Scientist: How does a binder grip a surface where oily side chains lie among charged ones? It has to cover leucines and phenylalanines without burying nearby charges unpaired. That is the problem at this site on methylated-DNA--protein-cysteine methyltransferase, a DNA repair protein.

The target sequence is: MAVTQYQERVYTLLRQIPSGKVSSYAALSKALDSSPRAVGGALRRNPFAPEVPCHRIICADGSIGGFKGEPQDAPSGVNQTEKLRLLESEGVLFDERGQLLDTTRWWSEFEV

The starting nanobody is: QVQLVESGGGLVQAGGSLRLSCAASGRPVSTFSVAWFRQAPGKEREFVAAVSISDRTSYADSVKGRFTISRDNAKNTVFLQMNSLKPEDTAVYYCAAILLSLPFGRPIIKMYWGQGTQVTVSS

Colleague: Every structure and outcome here is computed, with effects on binding inferred from models of the complex rather than measured. Numbering runs sequentially along each chain, not by an antibody convention.

Initially, the binder's CDR2 loop meets the target around Ser89 to Gly91 and Asp102, while CDR1 touches Leu93. CDR3 covers the target helix bearing Thr81 and Leu84, along with the loop from Phe94 to Glu96. The binder's framework residues Phe37 and Phe47 rest against target Leu101.

Scientist: Round one combines S52Y, S54R and R56G in CDR2 with P107A in CDR3. What do the original residues touch, and what happens?

Colleague: Binder Ser52 grazes target Glu88, Gly91 and Leu93, Ser54 meets Ser89, Arg56 lies against Glu90 and Gly91, and Pro107 contacts Gly77, Gln80, Thr81 and Leu84. The modelled interface deteriorates sharply. No reliable pose emerges, so crowding by tyrosine or loosening of the loops is only a guess.

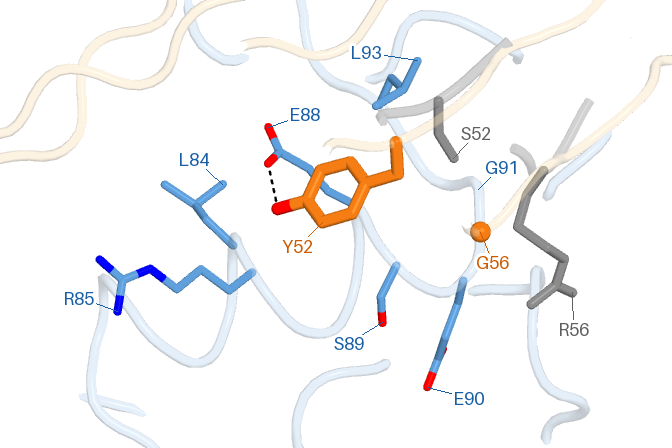
S52Y and R56G near target Glu88, Glu90, Gly91 and Leu93, with old side chains gray, new ones orange and target residues blue. The close-ups each come from a single predicted structure, whose polar contacts are dashed; the text follows the consensus of the predictions, so the two can differ.

Scientist: Round two, again from the start, tries S52N, R56K, I98T and P107Q. How does it fare?

Colleague: Ser52, Arg56 and Pro107 have those same partners, and CDR3's Ile98 brushes target Leu93, Phe94 and Leu101. The set is predicted to destabilize the complex greatly. The binder cannot be placed with confidence, and no single change can be blamed.

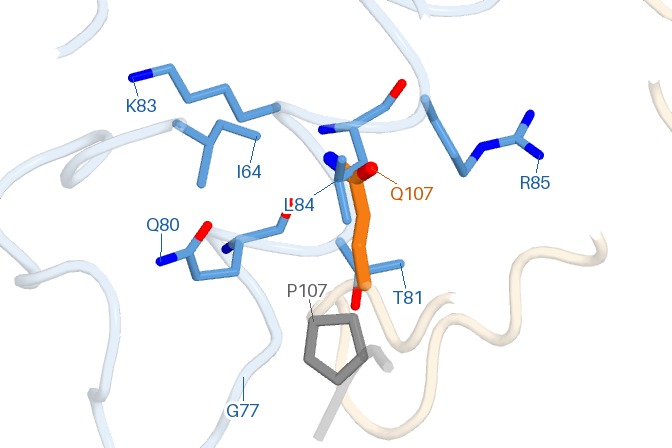
P107Q laid onto the earlier design's pose, beside target Gln80, Thr81 and Leu84.

Scientist: What about S58G, L102R, P107V and M111V in round three?

Colleague: Besides Pro107 on the helix, this replaces Ser58, which hydrogen-bonds to target Asp102, Leu102, which touches Thr81, and Met111, which meets Asp95 and Glu96. The modelled interface deteriorates severely. Val107 stays on the helix, and Arg102 and Val111 hydrogen-bond to target Ser76 and Glu96, respectively. However, the bond to Asp102 disappears and binder Phe47 leaves Leu101, losses that may outweigh the gains.

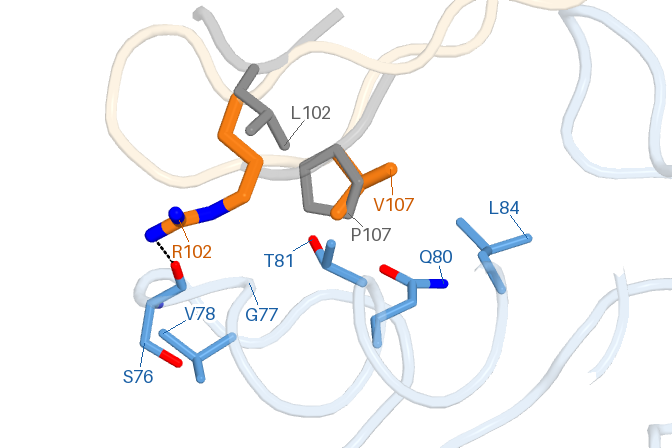
P107V and L102R with target Ser76, Gln80, Thr81 and Leu84.

Scientist: Round four is I109K alone. Where does that isoleucine sit?

Colleague: In CDR3, against target Phe94, Asp95 and Glu96. Lysine is predicted to destabilize the complex severely, leaving no trustworthy pose. Despite the acidic neighbours, this position probably needs nonpolar packing, where a charge would be costly to strip of water.

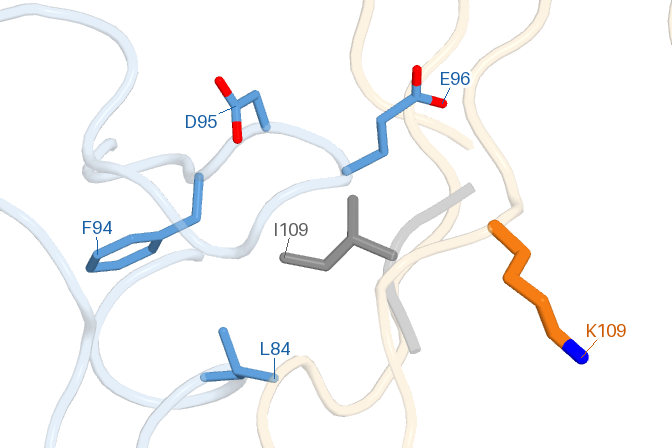
I109K overlaid on the earlier pose, near target Phe94, Asp95 and Glu96.

Scientist: And S33K in round five?

Colleague: Ser33 of CDR1 rests on target Leu93. The modelled interface deteriorates greatly, and the binder's placement becomes uncertain. A long, charged side chain may simply not fit beside that leucine.

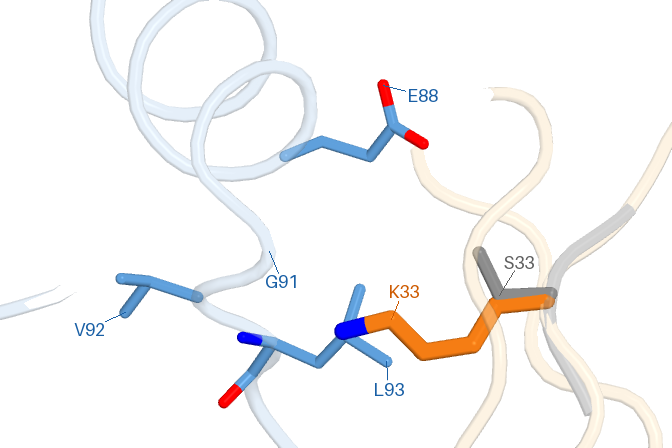
S33K placed on the earlier pose, with target Glu88, Gly91 and Leu93.

Scientist: Round six makes R106Y. What follows?

Colleague: Arg106, in CDR3, leans on target Pro75. With tyrosine the modelled interface improves, and this becomes the running best. Tyr106 contacts target Pro71 instead, while binder Ser52 settles against Glu88 and Ser58 against Asp102. Aromatic rings often pair well with proline, though the closer CDR2 fit may also contribute.

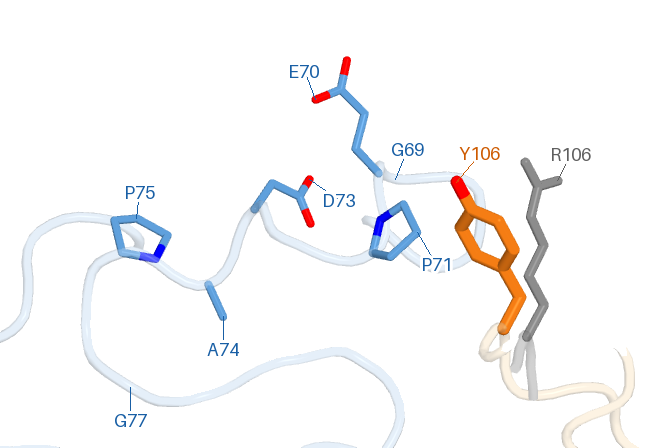
R106Y beside the target stretch containing Pro71 and Pro75.

Scientist: Keeping Tyr106, round seven adds A50R, I53F, Y59W and P107L. What is being replaced?

Colleague: In CDR2, Ala50 skims target Leu93 and Leu101, Ile53 lies against Glu88 and makes a backbone hydrogen bond to it, and Tyr59 grazes Asp102 and Thr104. Pro107 now meets target Phe67 as well as the helix. Together the changes are predicted to destabilize the complex heavily. No dependable pose remains; every replacement is larger, so crowding is plausible.

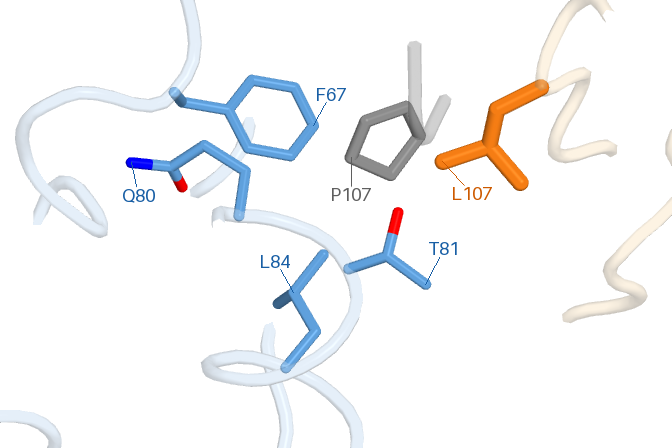
P107L superimposed on the earlier pose, among target Phe67, Gln80, Thr81 and Leu84.

Scientist: How about round eight, with S33H, S58R, Y59N and K110L?

Colleague: Ser33 touches target Leu93, and Ser58 now hydrogen-bonds to Asp102, Arg105 and the Gly91 backbone. Tyr59 has its light contacts, and CDR3's Lys110 just reaches Glu96. The modelled interface deteriorates drastically, with no convincing placement. Enlarging the two serines is a reasonable suspect, but this round does not isolate it.

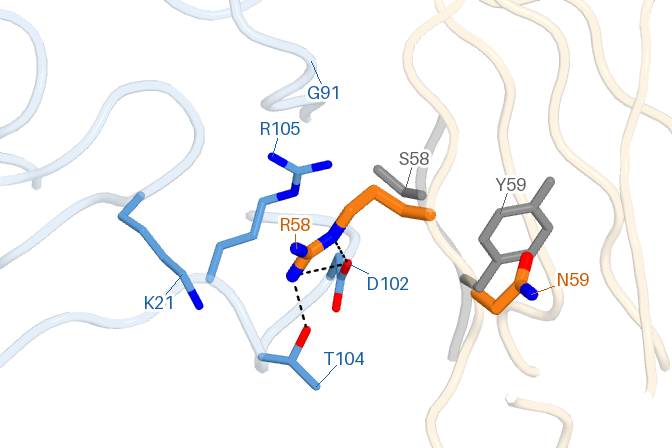
S58R and Y59N with target Gly91, Asp102, Thr104 and Arg105.

Scientist: Round nine, I109A, shortens the side chain lying against target Phe94, Asp95 and Glu96. What does that do?

Colleague: It is predicted to destabilize the complex substantially. Alanine hardly reaches those residues, suggesting that it leaves a gap. Binder Ser52 and Ile53 also lose hydrogen bonds to target Glu88, and new bonds from Ser33 and Ser54 apparently do not compensate.

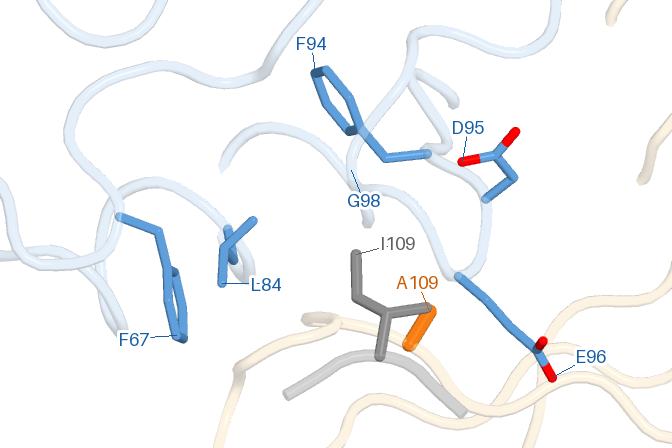
I109A facing target Phe94, Asp95 and Glu96.

Scientist: And next door, I108V in round ten?

Colleague: Ile108 only brushes target Phe67. The modelled interface is essentially unchanged, and the change is not kept. Valine has no persistent target contact, so that light touch probably contributes little.

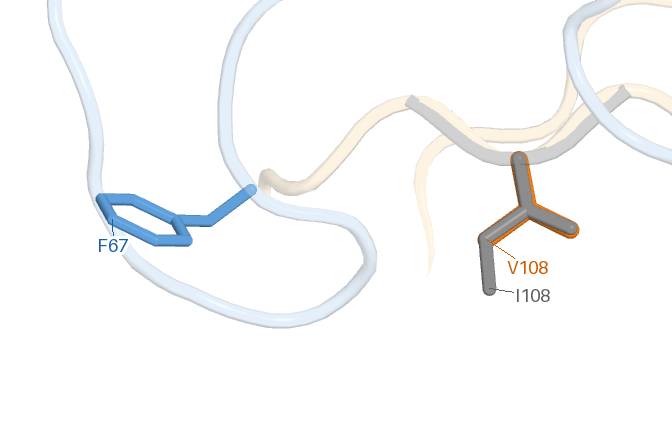
I108V near target Phe67.

Scientist: Round eleven brings F32Y, S52A, R56I and L102T. What happens at those positions?

Colleague: Phe32 in CDR1 has no regular target partner. Ser52 hydrogen-bonds to target Glu88 and touches Leu93, while Arg56 bonds to the Ser89 backbone and lies along Glu90 and Gly91. Leu102 skims Thr81 and Arg85. The combination is predicted to stabilize the complex, and all four changes join the running best.

Tyr32 still lacks a partner and Ala52 makes only faint contact, but Ile56 keeps target Glu90 and Gly91, and Thr102 sits against Thr81. Binder Ser54 now bonds to the Ser89 backbone, Leu100 meets Arg85, and Tyr106 meets Lys68. Hydrogen bonds to target Glu88 and Arg105 are lost, so better shape matching may be responsible, although no one change can take the credit.

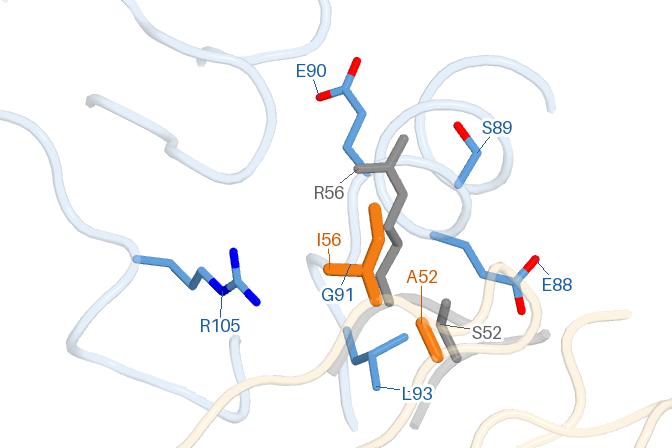
R56I and S52A with target Glu88, Ser89, Glu90, Gly91 and Leu93.

Scientist: From that design, round twelve makes P107I, where proline contacts target Phe67, Gln80, Thr81 and Leu84. The result?

Colleague: The modelled interface deteriorates, so proline stays. Isoleucine keeps the same partners, but neighbouring Tyr106 loses target Lys68. Proline's ring restricts the backbone, and it may hold CDR3 in a shape that hydrophobic bulk alone cannot supply.

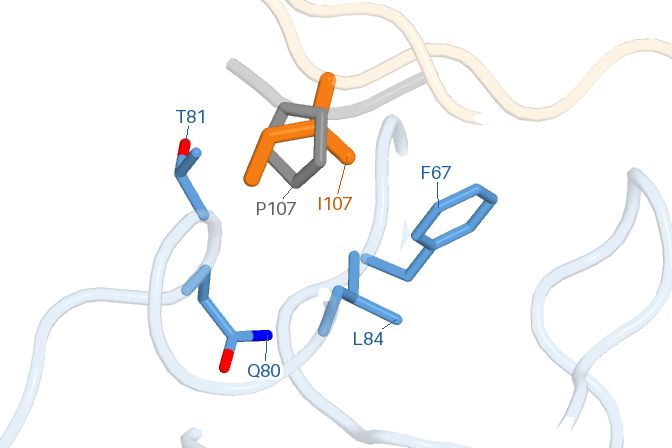
P107I among target Phe67, Gln80, Thr81 and Leu84.

Scientist: What does S101L do in round thirteen?

Colleague: Ser101 of CDR3 makes glancing contact with target Arg85. The change is predicted neither to stabilize nor to destabilize the complex appreciably, and serine is retained. Leucine finds no lasting partner, so its extra surface seems to go unused.

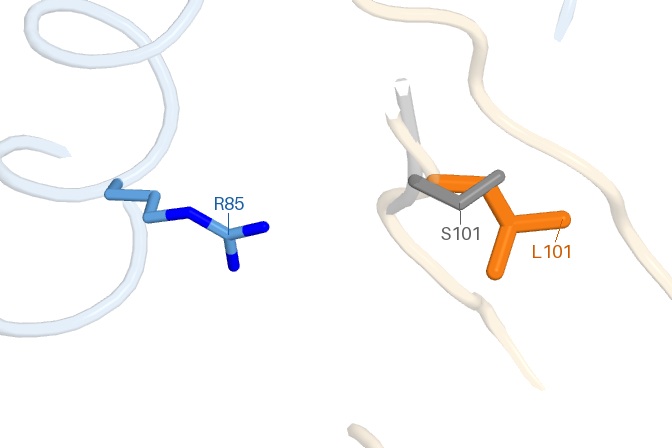
S101L near target Arg85.

Scientist: Round fourteen tries I109F. How does a ring compare?

Colleague: In the running best, Ile109 touches target Phe67, Phe94, Asp95 and Glu96. Phenylalanine is predicted to destabilize the complex. It trades Phe67 for Leu84, and binder Met111 loses its backbone hydrogen bond to Glu96, though Ser33 gains a bond to Glu88. The larger, flat side chain probably nudges the loop out of position.

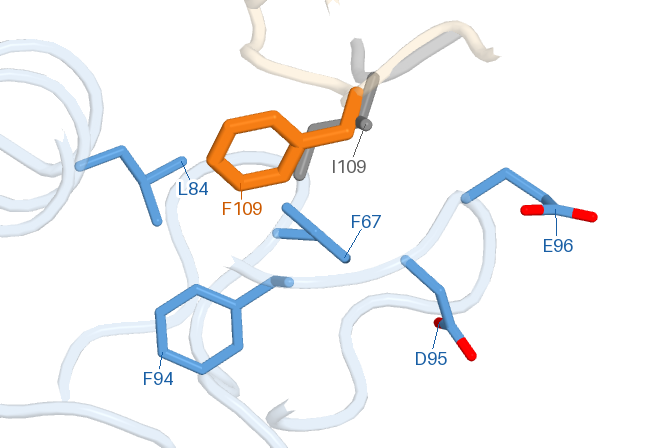
I109F with target Phe67, Leu84, Phe94 and Glu96.

Scientist: And L100W in round fifteen?

Colleague: Leu100, in CDR3, rests on target Leu84 and Arg85, with a backbone hydrogen bond to the latter. The modelled interface holds about level, and leucine stays. Tryptophan adds contact with Thr81 and bonds to Glu88 while the bond to Arg85 goes, so gains and losses may cancel.

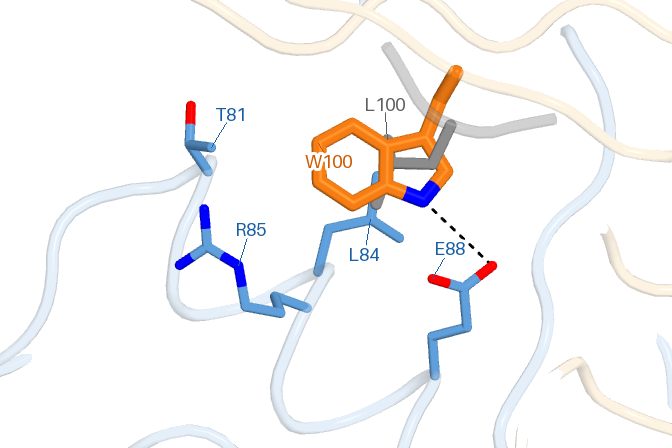
L100W beside target Thr81, Leu84, Arg85 and Glu88.

Scientist: Round sixteen takes Y59N by itself, where tyrosine grazes target Asp102 and Thr104. What comes of it?

Colleague: The modelled interface stays much the same, as does the light contact with those residues, and the change is not adopted. Binder Ser33 gains a bond to target Glu88, while Tyr106 loses Lys68. This hints that Y59N was not the main problem in round eight, although the surrounding sequence differs.

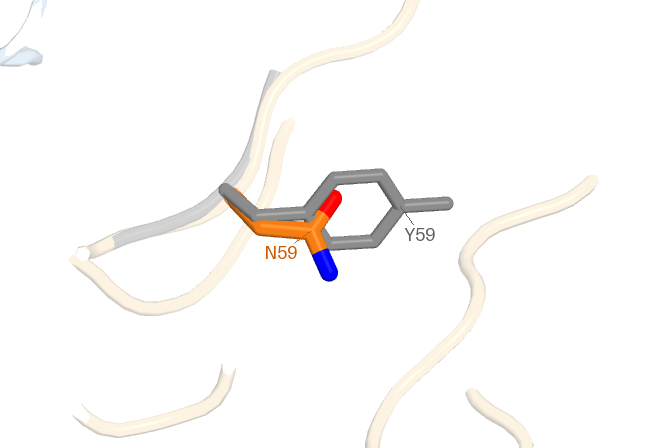
Y59N, with no target residue close enough to be drawn.

Scientist: Round seventeen applies I109A to the present running best. How does it fare here?

Colleague: Ile109 spans target Phe67 and Phe94 to Glu96, and without it the modelled interface deteriorates, though by less than in round nine. Alanine loses Phe67 and scarcely reaches the others. Binder Ser33 bonds to Glu88, but that seemingly cannot replace the missing packing.

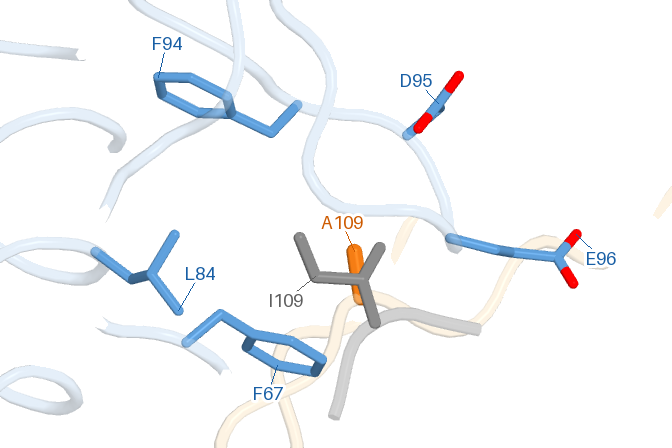
I109A with target Phe67, Leu84, Phe94, Asp95 and Glu96.

Scientist: What about I109L in round eighteen, starting from those same contacts?

Colleague: The predicted stability of the complex is about the same, so isoleucine remains. Leucine preserves every partner, probably because it has similar size and chemistry. New hydrogen bonds from binder Ser33 to Glu88 and Ser58 to Arg105 bring no clear benefit.

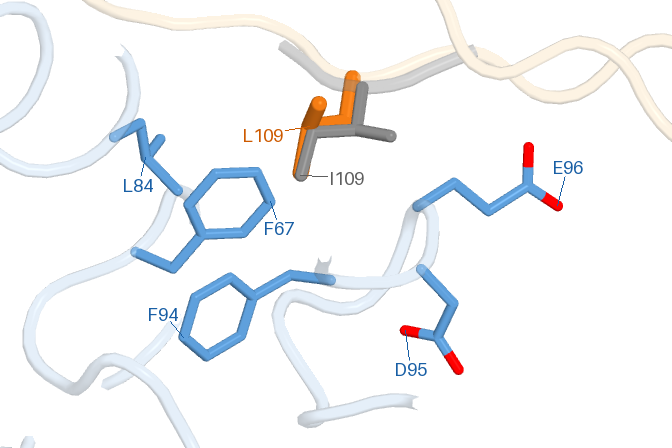
I109L among target Phe67, Phe94, Asp95 and Glu96.

Scientist: Which design is best overall?

Colleague: The one from round eleven, carrying F32Y, S52A, R56I, L102T and R106Y. Its modelled interface improves greatly on the start and is predicted with confidence.

Its sequence is: QVQLVESGGGLVQAGGSLRLSCAASGRPVSTYSVAWFRQAPGKEREFVAAVAISDITSYADSVKGRFTISRDNAKNTVFLQMNSLKPEDTAVYYCAAILLSTPFGYPIIKMYWGQGTQVTVSS

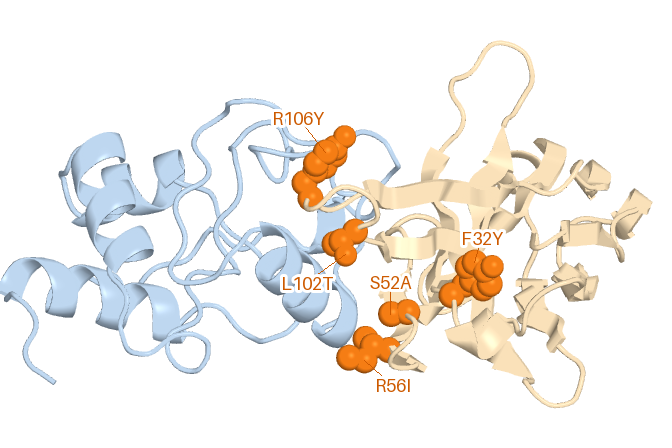
The whole final complex, with the target pale blue, the binder pale orange and side chains that differ from the start as orange spheres.

Scientist: So what does this target want from a binder?

Colleague: The predictions favor a closely fitted, largely nonpolar CDR3. Position 109 suits isoleucine or leucine against target Phe67 and Phe94 to Glu96, with binder Met111 alongside. Proline is preferred at 107, on the target helix, and tyrosine over arginine at 106. Position 100 accepts leucine or tryptophan, while the lightly engaged 59, 101 and 108 tolerate the single changes tried.

Elsewhere, the favored model keeps a small Ser33 against target Leu93, Ser54 and Ser58 hydrogen-bonded to Ser89 and Asp102, and the framework phenylalanines over Leu101. Binder Tyr32, Ala52, Ile56 and Thr102 are supported only as a group.

The predictions argue against lysine at 33 or 109, even with acidic residues nearby, against alanine or phenylalanine at 109, and against replacing Pro107. On this surface, they favor preserving the fit over adding charge or extra hydrogen bonds.